# Side-chain swaps in a nanobody against a clostridial YlxR family protein

The target was a YlxR family protein from Clostridia: MPRIKKIPKRICVGCKETKNKKEMIRIVRTPDGEVKIDITGKMSGRGAYICRSKECLQTALAGKYLERALQVELPQDLAVDLEKMILGESS

The starting binder was a 116-residue nanobody: QVQLQESGGGLVQPGGSLRLSCAASGDVRRIKVMGWYRQSPGKQRELVATISSDGGTYHVYSVKGRFTISRENAKNAWYLQMNSLKPEDTGVYYCHAPLSPKTESWGQGTQVTVSS

Co-folded model of the target and the binder:
Amino acid sequence: MPRIKKIPKRICVGCKETKNKKEMIRIVRTPDGEVKIDITGKMSGRGAYICRSKECLQTALAGKYLERALQVELPQDLAVDLEKMILGESS
Amino acid sequence: QVQLQESGGGLVQPGGSLRLSCAASGDVRRIKVMGWYRQSPGKQRELVATISSDGGTYHVYSVKGRFTISRENAKNAWYLQMNSLKPEDTGVYYCHAPLSPKTESWGQGTQVTVSS
């Protein structure tokens, strides 16, 4: 069968809506157990996605949705790094 | 339009406590999540704590266990209880509401000074 046009979508853990994954930030728990922001989208490990918005980030932090999705405590600098990425895209 | 006003800042000794208040007016139904930020001299504004409409909270590591964000729905008010204050906590504290991808509201800020 010919290949159908592919639209990769994921659920944002903040707002719980399905969106194009290119519009979101991927956070990954690597096989080594580290939690990192996956800029390339190609890092190995369990991933979670959030929209590039302060509202979705703050909702996900308040609800512990990233910790739940990745089954690990977040590094103490992750929220700061994510906010910087969102501010850089907003301004 | 949402307007935010902070109060409760002041001068306090190390180990002391303060309670900040943030009152919201205008179209307060747009507020789905509220955050407290602070700005120390010479530094950028940074997130301190956030609370969602369902009551979930997050506190940054440097204040976890010492600060508690809370909400009083009946008054459209949010609070930051700050205990065990340190000189490093000195700065201007702002309440913040993201309202849409391009729109947000900030208070004017309230000064917190912890003398060493």

The site was largely helical. Target Gln58 made hydrogen bonds with binder Tyr37 and Thr50, while CDR3 met target Lys54 and Glu55, and CDR2 lay along target Leu61, Ala62 and Lys64. Numbering is sequential along each chain and follows no antibody scheme.

All structures and effects on binding here were computed, not measured. Each variant was built on the best design so far, the incumbent, and compared with it.

## Variant 1: Pro98Leu

Pro98Leu, in CDR3, was expected to weaken the complex severely and was dropped. Proline had rested against target Glu55, but with leucine the binder could not be placed reliably. The longer, branched side chain probably needed more room than was available.

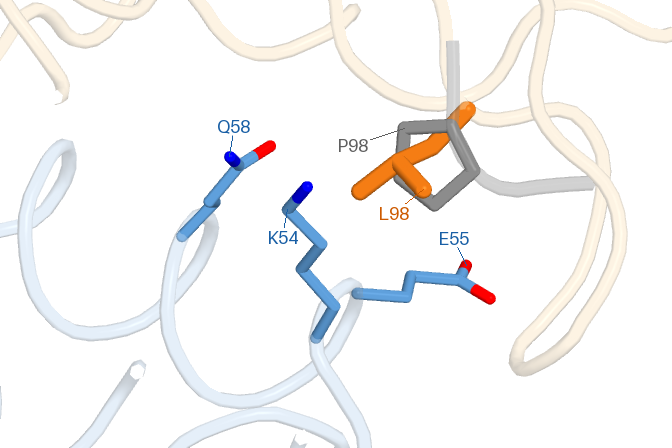
Pro98Leu, with the old side chain in gray, the new one in orange, and target Lys54, Glu55 and Gln58 in blue. The close-ups each come from a single predicted structure, whose polar contacts are dashed; the description keeps to bonds found in a majority of the models.

## Variant 2: Thr50Asn

When introduced into CDR2, Thr50Asn greatly impaired predicted binding, so threonine stayed. It had both packed against target Gln58 and hydrogen-bonded to it, whereas asparagine gave no dependable complex. Asparagine can also form hydrogen bonds, which suggests that threonine's reach and branched shape mattered.

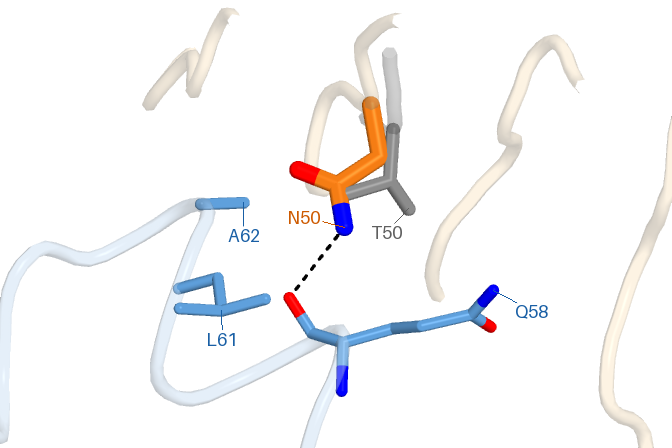
Thr50Asn beside target Gln58, Leu61 and Ala62.

## Variant 3: Ser52Ala

In silico, Ser52Ala in CDR2 left affinity about the same, and the incumbent stood. Both residues only grazed target Ala62, so the hydroxyl seemed dispensable. A hydrogen bond appeared between binder Asp54 and target Tyr65, without evident net benefit.

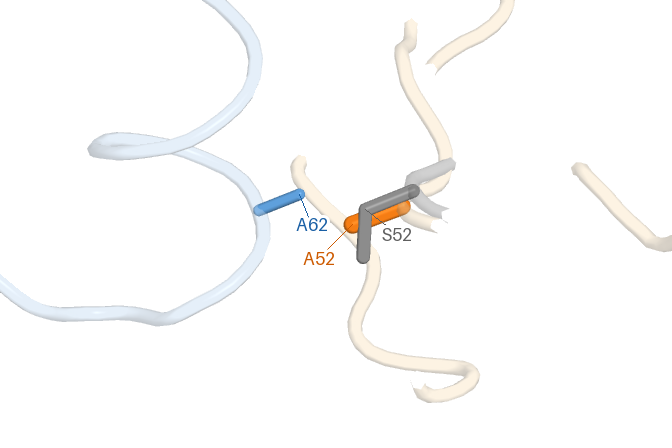
Ser52Ala beside target Ala62.

## Variant 4: Gly35Tyr

The predicted affinity with Gly35Tyr, in CDR1, trailed the incumbent's by a wide margin. Glycine had made slight contact with target Gln58, and the discarded variant had no convincing bound arrangement. An aromatic ring where there had been no side chain likely crowded the target helix.

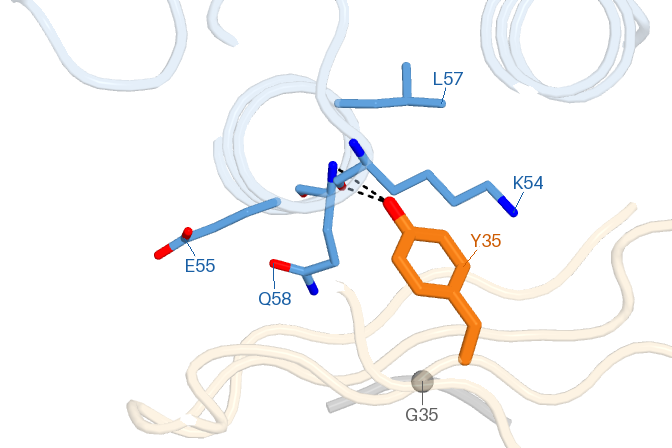
Gly35Tyr with target Lys54, Glu55, Leu57 and Gln58.

## Variant 5: Ser53Asn

Ser53Asn was expected to leave the complex essentially unchanged and was not kept. Neither residue at this CDR2 position touched the target consistently, so exchanging small polar groups presumably had little to act on.

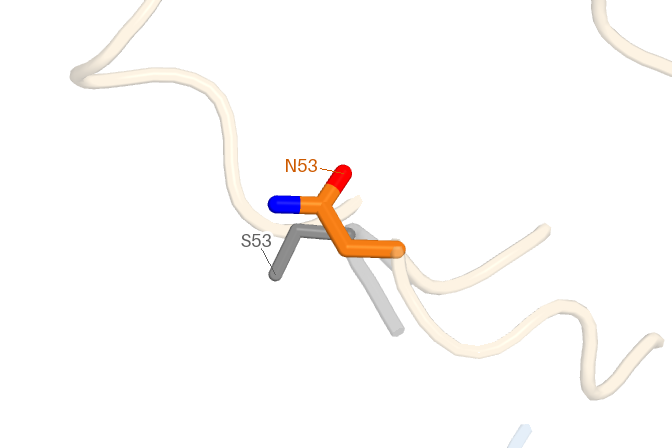
Ser53Asn, with no target residue near enough to draw.

## Variant 6: Ser52Thr

When introduced into the binder, Ser52Thr had no clear effect on modelled binding, and serine remained. Where serine had brushed target Ala62, threonine packed against target Thr59. The extra methyl group apparently fitted but added little.

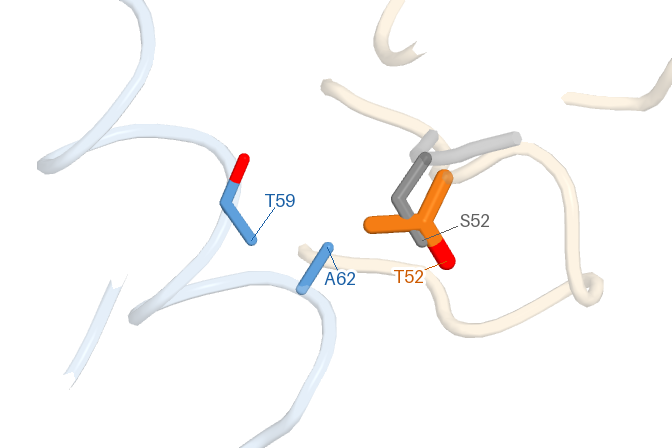
Ser52Thr with target Thr59 and Ala62.

## Variant 7: Gly56Ser

In silico, Gly56Ser in CDR2 lowered affinity and was rejected. Serine sat against target Ala62, which glycine had hardly reached, so the contacts alone did not explain the loss. The loop may have needed a backbone conformation that glycine adopts more easily.

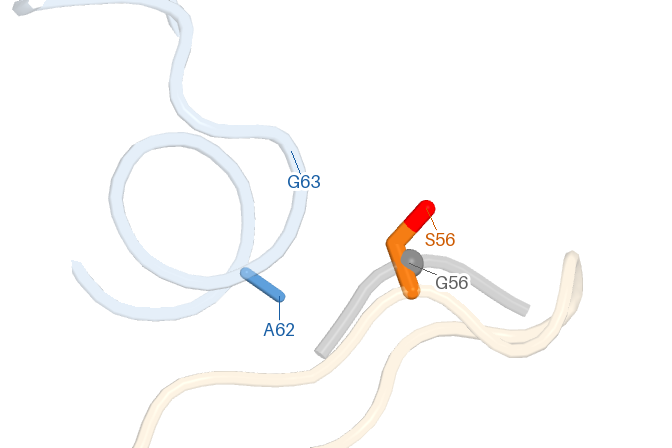
Gly56Ser beside target Ala62 and Gly63.

## Variant 8: Val33Tyr

The computed affinity with Val33Tyr, in CDR1, fell far below the incumbent's, so valine was retained. It had nestled against target Glu55 and Gln58, while tyrosine left the binder's placement uncertain. A spot suited to a compact hydrophobic group was probably too tight for the ring.

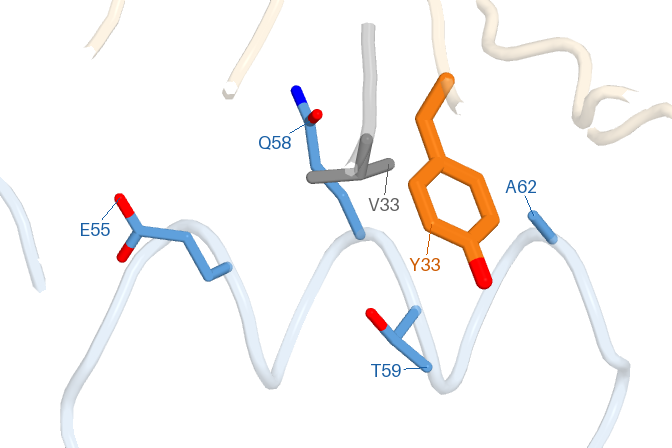
Val33Tyr with target Glu55, Gln58, Thr59 and Ala62.

## Variant 9: Glu104Lys

Glu104Lys, in CDR3, was expected to weaken the complex greatly and was discarded. Glutamate had formed a salt bridge with target Lys54, and no reliable pose emerged after the swap. Reversing the charge plausibly turned attraction into repulsion.

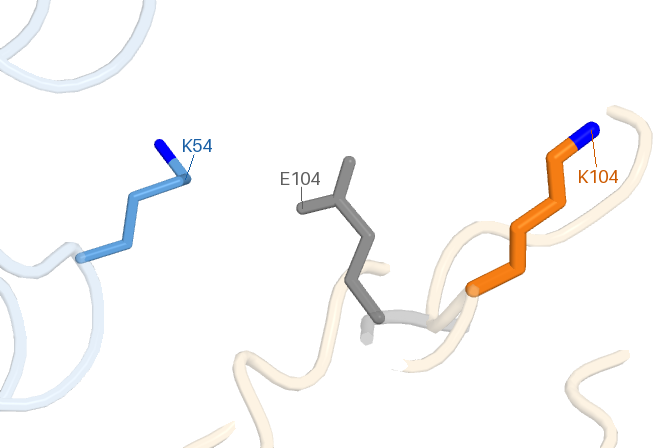
Glu104Lys beside target Lys54.

## Variant 10: Thr57Ala

When introduced into CDR2, Thr57Ala made little difference to predicted binding, and the incumbent held. The backbone-to-backbone hydrogen bond with target Ala62 survived, although a backbone hydrogen bond to target Lys64 was lost. This position seemed to work mainly through its main chain, which alanine could supply equally well.

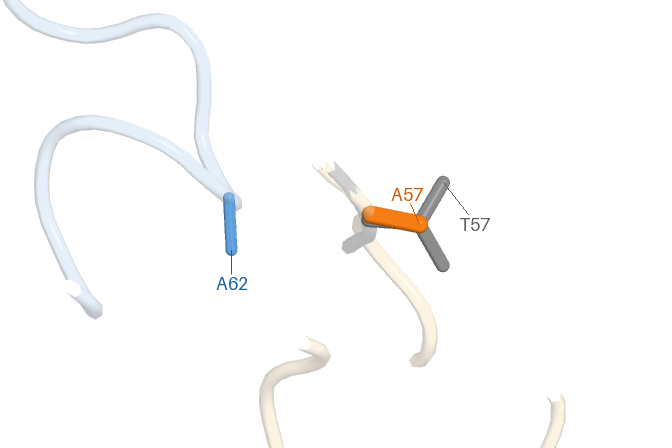
Thr57Ala beside target Ala62.

## Variant 11: Tyr58His

The predicted affinity conferred by Tyr58His, in CDR2, exceeded the incumbent's, and the swap was carried forward. Tyrosine had packed against target Leu61 and Ala79. Histidine kept the Leu61 contact, gave up Ala79 and hydrogen-bonded to target Glu83. Meanwhile, binder Tyr37 lost its hydrogen bond and packing with Glu83 and came to rest against target Leu87.

A smaller ring that can donate a hydrogen bond probably suited this spot between a leucine and a carboxylate, though the changes around Tyr37 may also have contributed.

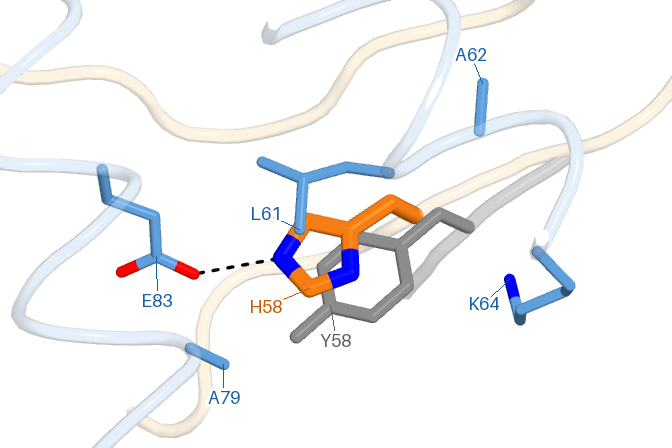
Tyr58His with target Leu61, Ala62, Lys64, Ala79 and Glu83.

## Variant 12: Ser52His

In silico, adding Ser52His to the His58 incumbent lowered affinity sharply, and the swap was dropped. Serine had only skimmed target Ala62, yet histidine produced no trustworthy complex. Since alanine and threonine had been tolerated, the ring likely exceeded a size limit.

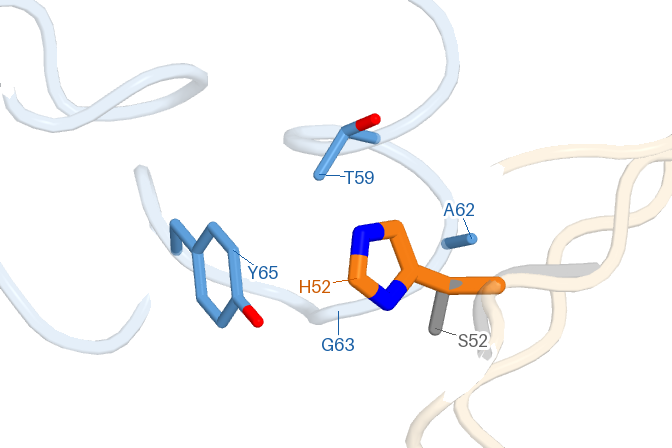
Ser52His laid onto the earlier design's pose, with target Thr59, Ala62, Gly63 and Tyr65.

## Variant 13: Thr50Asn

The modelled affinity with Thr50Asn, now alongside His58, trailed far behind the incumbent's. Threonine had still been packing against and hydrogen-bonding to target Gln58, and asparagine again left the pose unresolved. Threonine stayed, its geometry apparently important in both backgrounds.

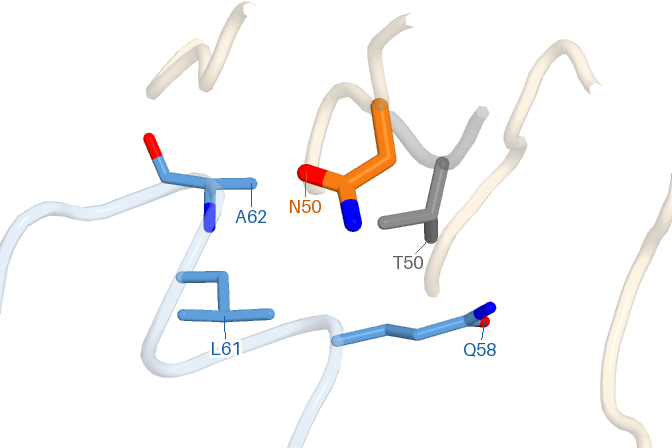
Thr50Asn with target Gln58, Leu61 and Ala62.

## Variant 14: Pro98Ser

Pro98Ser was expected to strengthen the complex, and it joined Tyr58His in the incumbent. Proline had by then been touching target Lys54 and Glu55. Serine kept only the Glu55 contact, and binder Tyr37 lost its packing against target Leu87, so the contacts did not account for the gain. Given the leucine result, a small residue may have let CDR3 settle more comfortably against the helix.

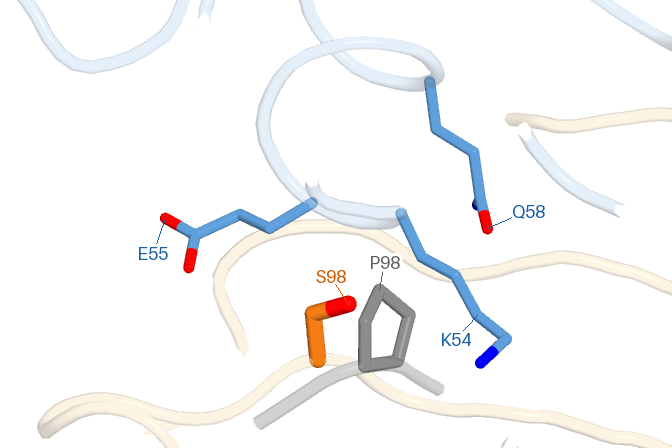
Pro98Ser with target Lys54, Glu55 and Gln58.

## Variant 15: Pro101His

When introduced into CDR3, Pro101His left predicted binding about level and was not adopted. Proline had made no lasting target contact. Histidine lay against target Cys15, Cys51, Ser53 and Cys56 and hydrogen-bonded to target Glu55, including through backbone. Why this added contact brought no benefit was unclear, though the cost of burying polar groups may have offset it.

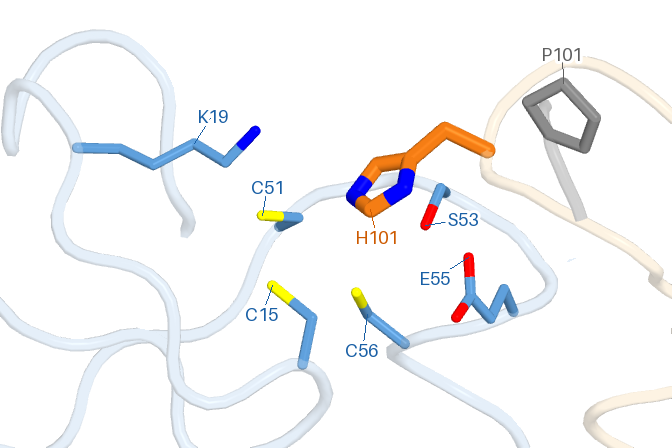
Pro101His, with the old binder laid onto the new pose, near target Cys15, Cys51, Ser53, Glu55 and Cys56.

## Variant 16: Ser53Asn

In silico, Ser53Asn did not appreciably alter affinity in the His58/Ser98 background, so the incumbent remained. As before, neither serine nor asparagine engaged the target steadily, consistent with a position outside the working interface.

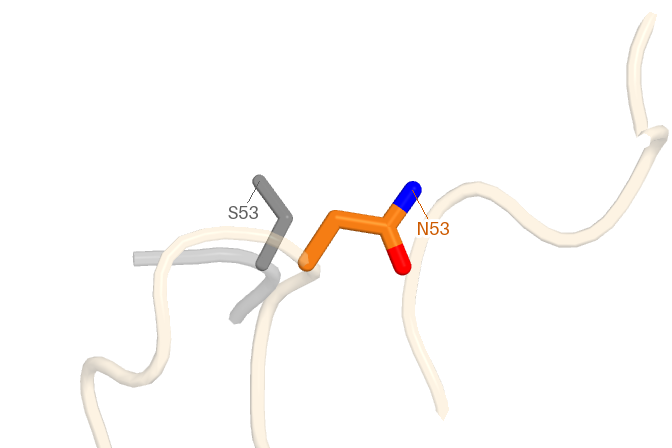
Ser53Asn, with no target residue within drawing range.

## Variant 17: Glu104Gln

The computed affinity with Glu104Gln fell far short of the incumbent's, and glutamate was kept. It had been only marginally in contact with target Lys54 at this stage, yet the glutamine variant could not be positioned with confidence. That faint contact hardly explained so large a loss. Because glutamine preserves the shape but removes the charge, and lysine had also fared badly, electrostatic attraction was a plausible factor.

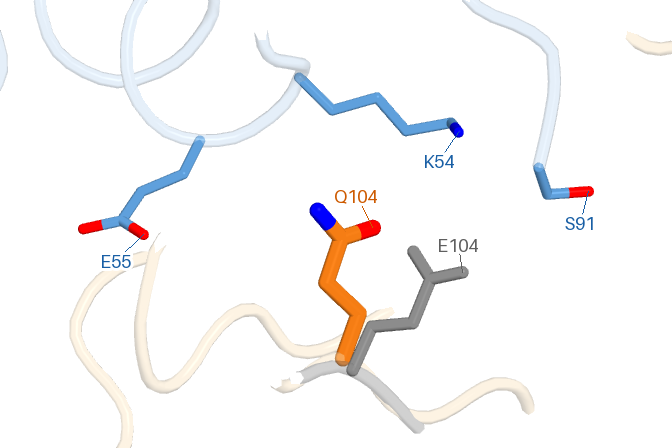
Glu104Gln laid onto the earlier design's pose, with target Lys54, Glu55 and Ser91.

## The resulting design: Tyr58His and Pro98Ser

The best design overall carried Tyr58His and Pro98Ser: QVQLQESGGGLVQPGGSLRLSCAASGDVRRIKVMGWYRQSPGKQRELVATISSDGGTHHVYSVKGRFTISRENAKNAWYLQMNSLKPEDTGVYYCHASLSPKTESWGQGTQVTVSS

It was predicted to bind far better than the starting nanobody, although confidence in its modelled interface was only moderate.

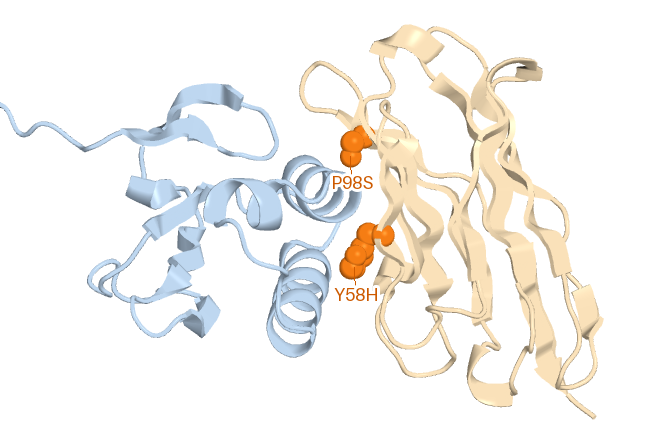
The whole final complex, with the target in pale blue, the binder in pale orange, and the Tyr58His and Pro98Ser side chains as orange spheres.

## What this target wants from a binder

The predictions favored a close fit around target Glu55 and Gln58: compact Val33, Gly35 with no side chain, hydrogen-bonding Thr50 and a small serine at binder position 98. Framework Tyr37 also hydrogen-bonded to Gln58, but was never swapped.

In CDR2, they favored histidine at 58, reaching both target Leu61 and Glu83, along with glycine at 56 and a small residue at 52. Either threonine or alanine at 57 supplied the backbone bond to target Ala62. In CDR3, they favored a negative charge at 104, near target Lys54.

The swaps to avoid, by these predictions, were bulky residues at binder positions 33, 35, 52 and 98, asparagine at 50, serine at 56, and loss of the charge at 104. Extra contact alone, as with binder Thr52 or His101, did not raise predicted affinity.